Substitutions in a minibinder against a PC4 C-terminal domain protein

A glutamate stands out on an otherwise largely nonpolar helical face of the target, a transcriptional coactivator p15 (PC4) C-terminal domain-containing protein from the DPANN group. This face and the neighbouring strands form the site for an 80-residue minibinder. All structures and outcomes described here are computed rather than measured.

The target sequence, possibly one domain of the protein: MDNKPEKKFRAGAVTATIWRNASEKGSYGTVQLERSYLDKDSKWKSAGSLRLNDIPKAELVLQKAYEYLAVKQEEQTV

The starting binder: DPVEFKLPMISTPRELLLIIRILLAYIQGRKDKIEEIIAILRKEGEKKVAKEVYDFFKKNGEPSDDMKEILSELEEVINQ

Predicted structure:
């Protein structure tokens, strides 16, 4: 019921969304990567693909997501 | 002309990161970095990642001796 993102990292049109899912052995985090774009009617849409110009932003948000998931089990001062 | 990379339906965060980093190295013209990442794919047995990148470069990569070498190395990982 409460299927809300645990965390989002955004760089421009690229978003990495972290979901927390339940299993019999506990919970686990997954990452969804998506790109937003403006369609011909000036409405924002999500795409299942990245343009090459999106790649630097995707790397940034994925690194943050990866670090978040890897460090989540340990306290970390920022 | 825009070239797009279709995001895989099922991948771990690690697999996605490796894919994105090799694509970044390609955009930057960093053959040395591409080779470093392929070595990681070989060492970690990341056949799925190698196949995804191979298919992208086969379809969209600019023909060159460097690209032929990269494709051959990816094929070795796929078939190891």
């Amino acid at each position: 019921m409460d299927n809300k993102p645990e965390k989002k990292f955004r760089a421009g049109a690229v978003t990495a969304t972290i979901w927390r899912n339940a299993s019999e052995k506990g919970s686990y985090g997954t990452v969804q990567l998506e790109r937003s774009y403006l369609d011909k009617d000036s409405k924002w849409k999500s795409a299942g693909s990245l343009r090459l110009n999106d790649i630097p932003k995707a790397e940034l948000v994925l690194q943050k997501a990866y670090e978040y998931l890897a460090v989540k089990q340990e306290e970390q001062t920022v | 002309d825009p070239v797009e990379f279709k995001l895989p339906m099922i991948s771990t965060p690690r697999e996605l990161l490796l894919i994105i980093r090799i694509l970044l190295a390609y955009i930057q013209g960093r053959k040395d970095k591409i080779e470093e990442i392929i070595a990681i794919l070989r060492k970690e047995g990341e056949k799925k990642v190698a196949k995804e990148v191979y298919d992208f470069f086969k379809k969209n990569g600019e023909p060159s001796d460097d690209m032929k070498e990269i494709l051959s190395e990816l094929e070795e990982v796929i078939n190891q």

Initially, the binder's first strand pairs with the target backbone at Leu50, while its first helix lies along the target helix bearing that glutamate, Glu59. Each variant is made from and compared with the baseline, the best binder so far.

1. L16V is predicted to weaken binding severely. Binder Leu16, in the first helix, rests against target Leu62, whereas the valine variant cannot be placed reliably on the target. The shorter, β-branched side chain probably fills this space poorly.

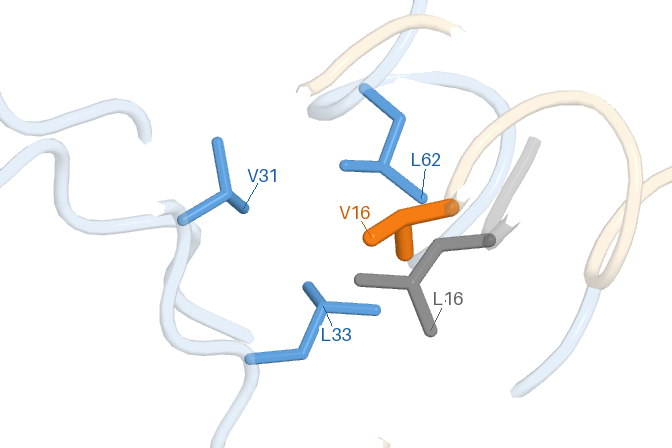
L16V, with the old side chain in gray, the new in orange, and target Val31, Leu33 and Leu62 in blue. Each close-up shows one of several predicted models, with close polar atoms joined by dashes; the description keeps to bonds found in a majority of the models.

2. Within the binder, V3A leaves predicted affinity essentially unaltered. Either side chain at this loop position touches target Leu52, suggesting that valine's extra bulk adds little. Binder Glu4 loses contact with target Leu50, and the baseline stays as it is.

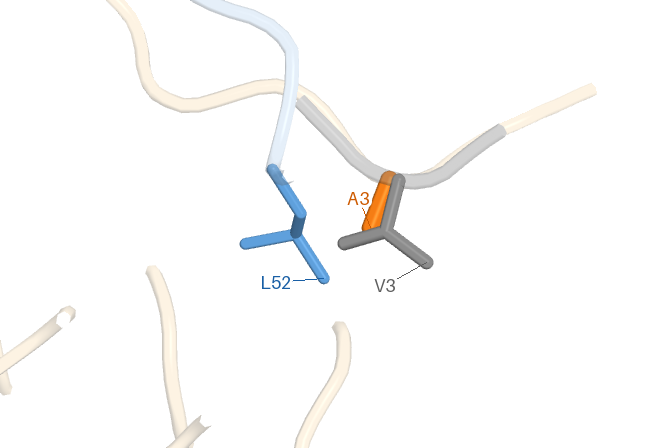
V3A beside target Leu52.

3. Consider V3Q+F5L+I20L, which is expected to hurt binding greatly. In the baseline, binder Val3 touches target Leu52, binder Phe5 shares a backbone hydrogen bond with target Leu50, and binder Ile20 nestles among target Ile55, Ala58, Glu59 and Leu62. The variant yields no trustworthy complex, and no single substitution can be blamed.

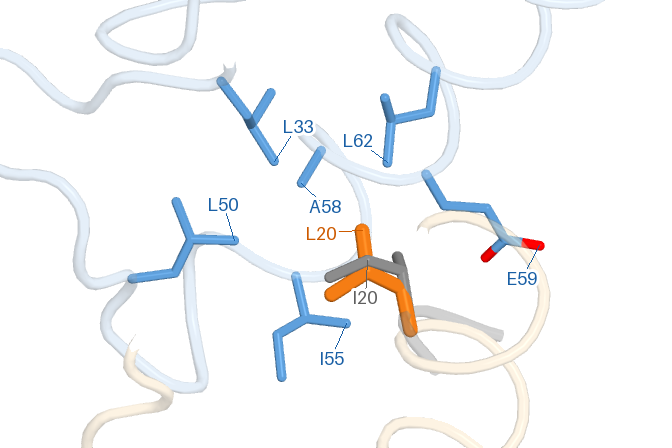
I20L among target Ile55, Ala58, Glu59 and Leu62.

4. The P13A variant, modelled with the target, is seemingly a stronger binder. Pro13, in the binder's first helix, contacts target Val31 and Leu69; alanine keeps the former and exchanges the latter for target Tyr66. Removing the rigid ring may let the helix settle more favorably, although binder Glu4 loses its salt bridge to target Arg35. P13A enters the baseline.

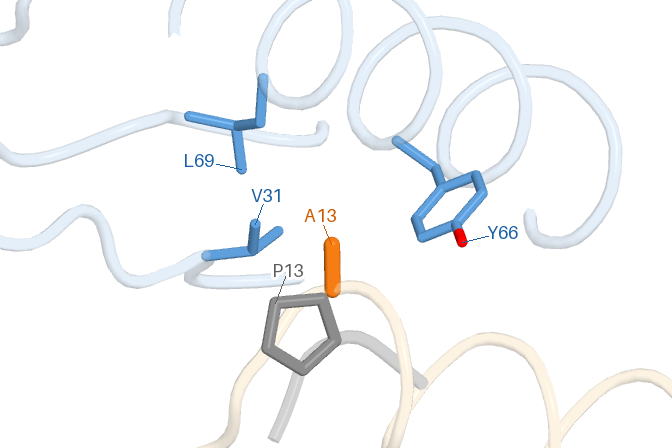
P13A with target Val31, Tyr66 and Leu69.

5. With L17M+I20V+L71A, the modelled association deteriorates sharply. In the binder's first helix, Met17 retains target Tyr66 but trades target Leu62 for Gln63, while binder Val20 no longer reaches target Leu33 or Ile55. Position 71, in the binder's fourth helix, has no persistent target contact. Reduced hydrophobic packing is a plausible cause, though the substitutions are not separated.

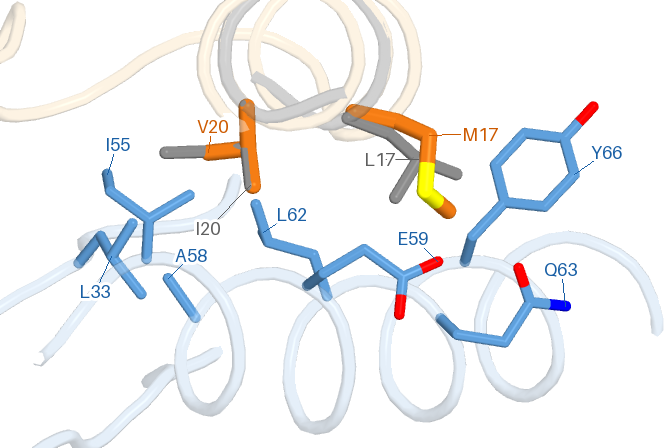
L17M+I20V with target Leu33, Ile55, Leu62, Gln63 and Tyr66.

6. E4H+K6M+L16V is predicted to weaken binding greatly. In the binder's first strand, His4 lacks glutamate's hydrogen bond to target Ser49, and position 6 remains peripheral. Binder Val16 keeps target Leu62 but loses target Val31, whose backbone bond to binder Ser11 also disappears. L16V, already damaging alone, may explain much of this.

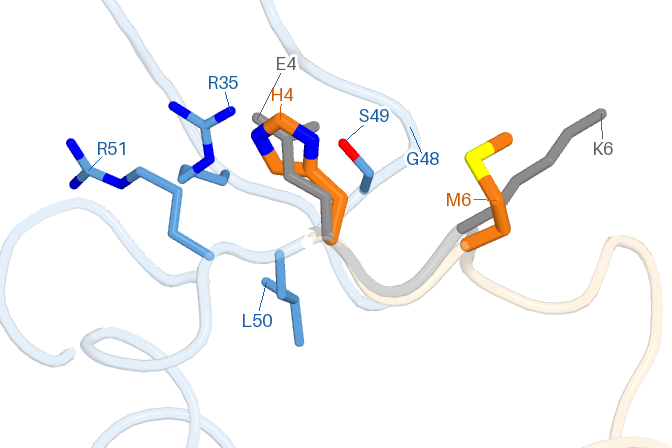
E4H+K6M near target Arg35, Gly48, Ser49 and Arg51.

7. The R21H substitution decreases the binder's computed affinity. Arg21, in the binder's first helix, forms a salt bridge with target Glu59 and a hydrogen bond with target Gln63. Histidine hydrogen-bonds to the glutamate but loses the glutamine. Being shorter and mostly neutral, it presumably complements this polar patch less well.

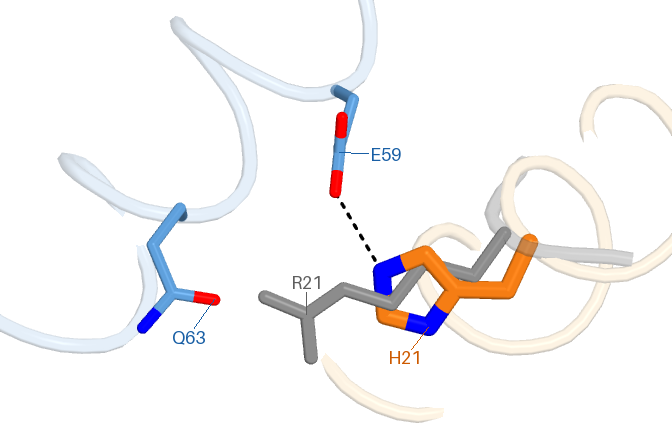
R21H with target Glu59 and Gln63.

8. Next comes L7N, which is expected to hurt binding. Binder Leu7, in the loop after the first strand, lies against target Leu33, Gly48, Ser49 and Leu50 and bonds to the glycine's backbone. Asparagine holds no lasting contact, suggesting that a nonpolar side chain anchors this loop.

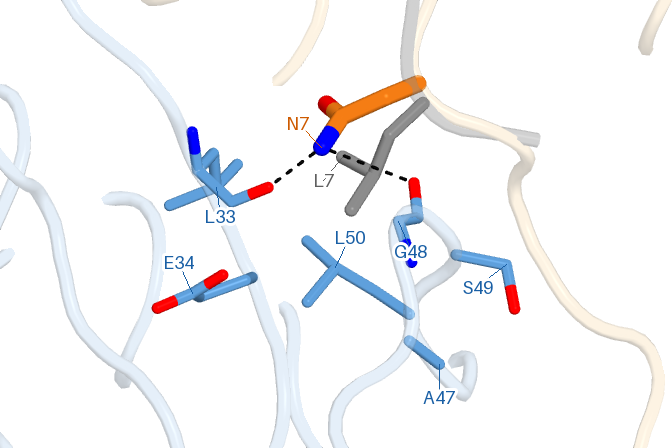
L7N near target Leu33, Gly48, Ser49 and Leu50.

9. Modelled in complex, the L17I variant appears to be a weaker binder. Both isomers contact target Leu62 and Tyr66, so the contacts do not explain the decline. Isoleucine's β-branch may be less comfortable in the helix.

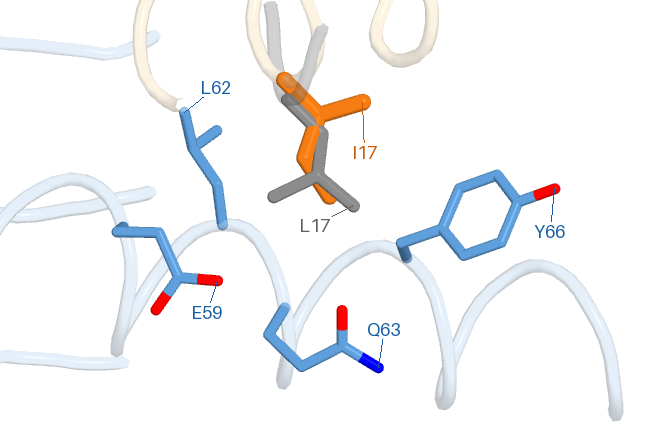
L17I with target Glu59, Leu62, Gln63 and Tyr66.

10. With F5Y, the predicted association seems to hold. Binder Tyr5 preserves the backbone bond to target Leu50 and adds packing against target Leu50, Arg51 and Ile55, while binder Leu7 loses target Ser49. The added contacts bring no clear advantage, and phenylalanine stays in the baseline.

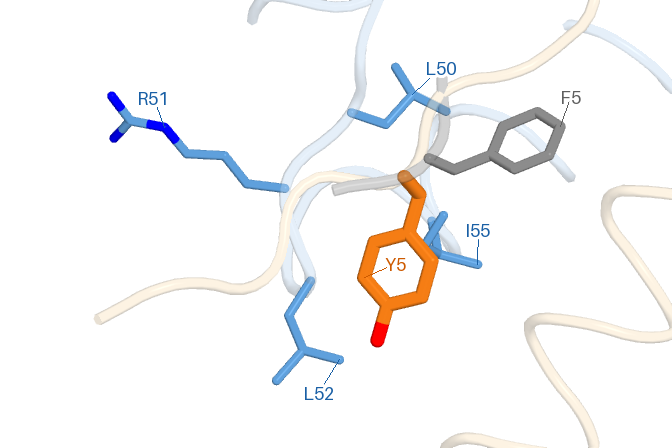
F5Y with target Leu50, Arg51, Leu52 and Ile55.

11. F5R is predicted to weaken binding severely. Binder Arg5 loses the backbone bond to target Leu50 and merely grazes target Ser49. Binder Val3 also leaves target Leu52, and binder Glu4 loses its hydrogen bond to target Ser49 and its contact with target Arg51. An aromatic ring may support strand pairing in a way that a flexible, charged side chain cannot.

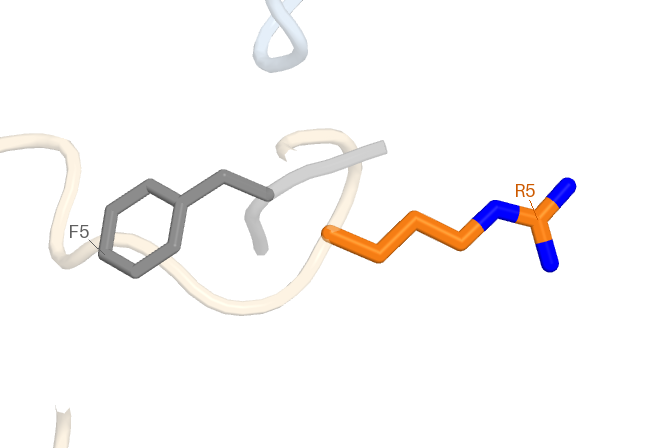
F5R, with the earlier binder superimposed on the new pose.

12. Together, S11N+A13Y+I20V decrease the binder's predicted affinity. Asn11, in a binder loop, loses serine's backbone bond to target Val31. Binder Tyr13 still touches target Val31 and Tyr66, but binder Leu17 loses the latter, and binder Val20 again falls short of target Leu33 and Ile55. Any of these losses could contribute.

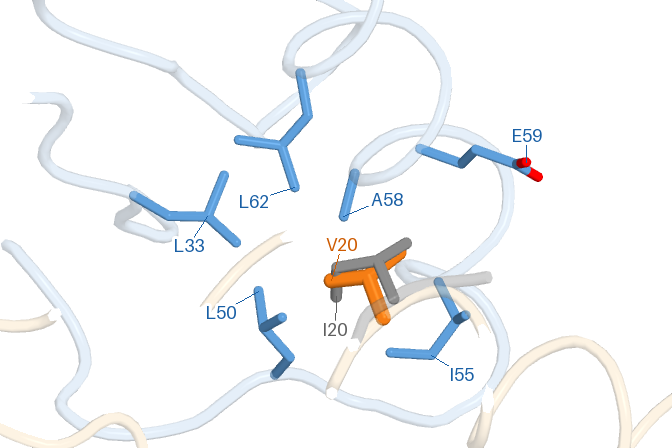
I20V among target Leu33, Ile55, Ala58, Glu59 and Leu62.

13. Consider F5E+L7F+L23H, which is expected to hurt binding greatly. Baseline Phe5 and Leu7 bond to the target backbone at Leu50 and Gly48, respectively, and Leu23, in the binder's first helix, touches target Ile55. No dependable binding geometry emerges for the variant. Added polarity at binder positions 5 and 23, or bulk at 7, could be responsible.

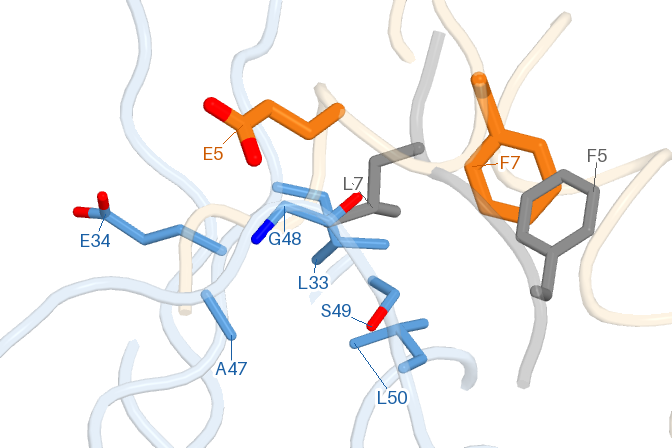
F5E+L7F overlaid on the earlier design's pose, near target Leu33, Gly48, Ser49 and Leu50.

14. The R21M variant, as modelled, is seemingly a weaker binder. Methionine only brushes target Glu59, forfeiting the salt bridge and the hydrogen bond to target Gln63. Packing also shifts from binder Val3 and Glu4 to binder Phe5. As with histidine, the result suggests that arginine's charge and hydrogen bonding matter here.

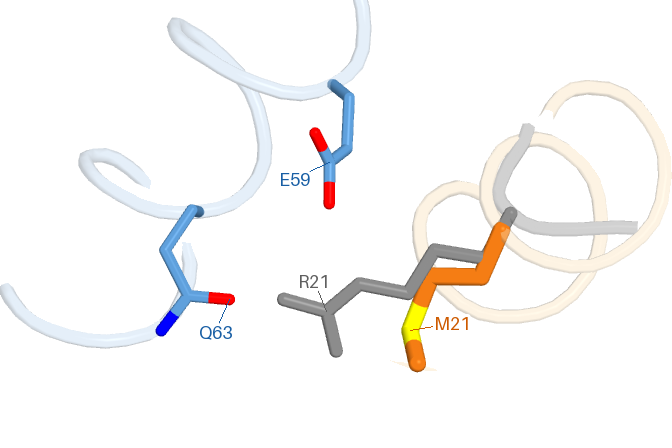
R21M with target Glu59 and Gln63.

15. With R42E, the computed association seems to improve. Neither residue at this position in the binder's second helix keeps a target contact. Elsewhere, binder Met9 gains packing and a backbone bond with target Leu33, and binder Leu7 reaches target Arg35. Binder Ile20 and Leu23 lose target Ile55, and binder Glu4 loses target Arg51. The benefit is presumably indirect, perhaps electrostatic. R42E joins the baseline.

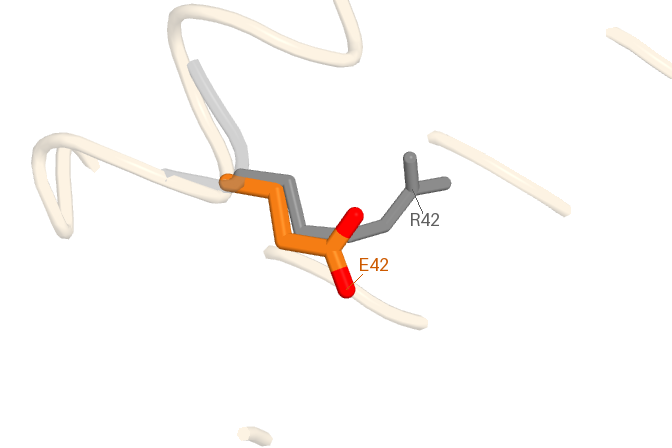
R42E, with no target residue close enough to be drawn.

16. L7V has no appreciable effect on predicted binding. Valine retains target Leu33 and Leu50 and the backbone bond to target Gly48, but gives up target Glu34, Arg35 and Ser49. Binder Met9 and Ile10 lose contacts, while binder Glu4 and Ile20 regain some. A smaller nonpolar anchor apparently suffices, but the baseline is unchanged.

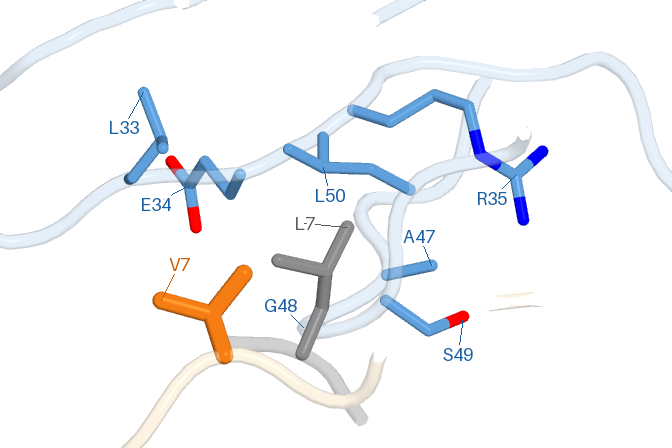
L7V with target Leu33, Glu34, Arg35, Gly48 and Leu50.

17. Within the binder, S11A decreases predicted affinity. The backbone bond to target Val31 survives, while binder Leu7 loses packing and binder Phe5 gains some. These shifts offer no clear explanation, although serine's hydroxyl may help shape the loop.

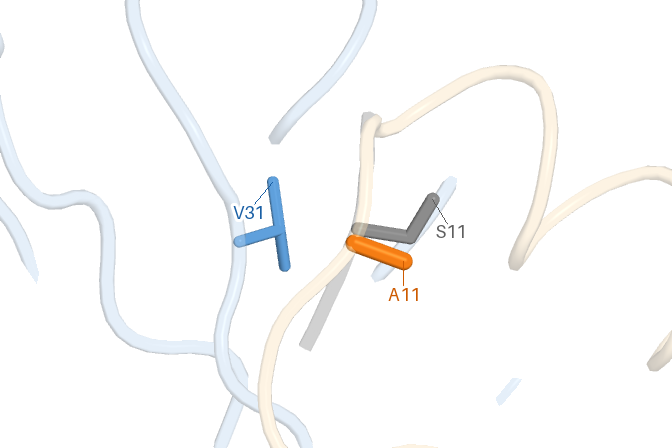
S11A beside target Val31.

18. Next comes L7V+A25G+K48R, which is expected to help binding. Binder Val7 makes the same contacts as in variant 16, and binder Met9 and Ile10 again lose theirs. Binder positions 25 and 48, in the first and third helices, hold no lasting target contact before or after. Binder Glu4 regains its salt bridge to target Arg35 and its contact with target Arg51, and binder Ser11 meets target Thr30. Since L7V alone is neutral, the gain probably involves one or both of its companions. All three enter the baseline.

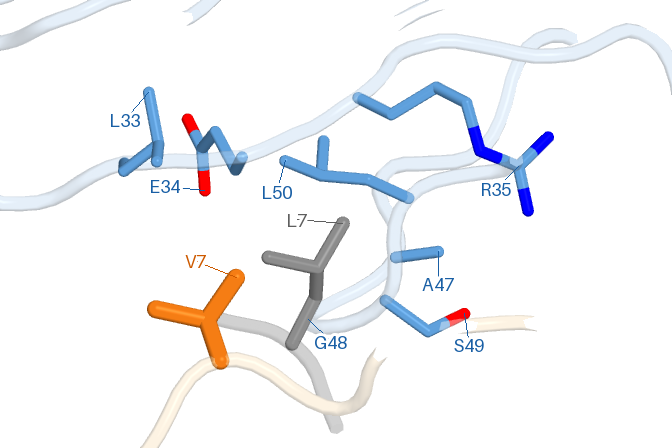
L7V near target Leu33, Arg35, Gly48, Ser49 and Leu50.

19. The E46R variant, modelled with the target, appears to be a weaker binder. Neither side chain at this binder loop position engages the target steadily. Binder Ser11 loses target Thr30, and binder Leu17 exchanges target Glu59 for Tyr66. Taken with R42E, the result hints that negative charge is preferable in this part of the binder, though the contacts establish no cause.

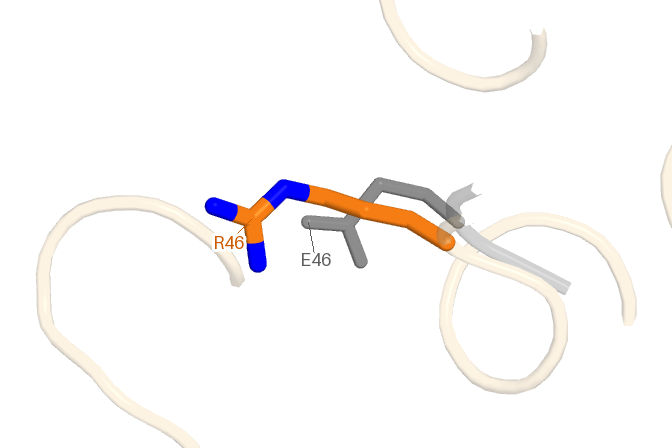
E46R, with no target residue near enough to be shown.

The best design overall is variant 18, which carries L7V+P13A+A25G+R42E+K48R and is predicted to bind far better than the starting binder, with a confidently modelled interface.

Its sequence: DPVEFKVPMISTARELLLIIRILLGYIQGRKDKIEEIIAILEKEGEKRVAKEVYDFFKKNGEPSDDMKEILSELEEVINQ

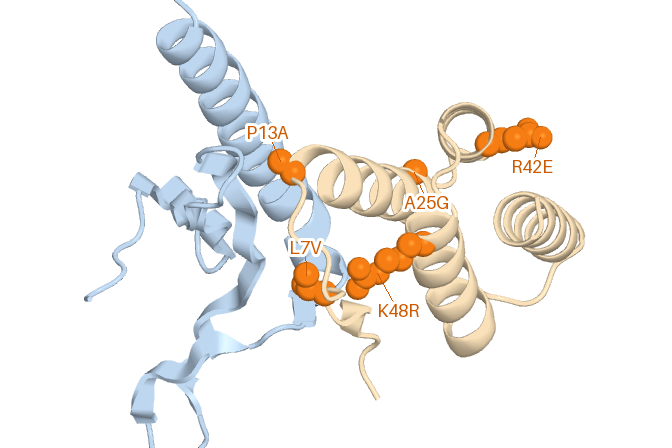
The final complex, with the target in pale blue, the binder in pale orange, and side chains that differ from the start as orange spheres.

The predictions favor a binder that joins backbone pairing to a hydrophobic helical face. Binder positions 5, 7 and 11 bond to the target backbone at Leu50, Gly48 and Val31, respectively, and do best with an aromatic ring at 5, leucine or valine at 7, and serine at 11. Beside them, binder Glu4 engages target Arg35 and Ser49. In the binder's first helix, the preference is for alanine over proline at 13, leucine at 16 and 17 against target Leu62, and arginine at 21 to meet target Glu59 and Gln63. Binder Ile20 sits at the centre of this face, with binder Leu23, Leu24 and Ile27 covering target Ile55, although none of these is varied alone.

The predictions disfavor β-branched replacements at binder positions 16 and 17, charge at 5, a polar side chain at 7, and loss of the positive charge at 21. Away from the interface, they favor glutamate over arginine at binder positions 42 and 46, for reasons that remain uncertain.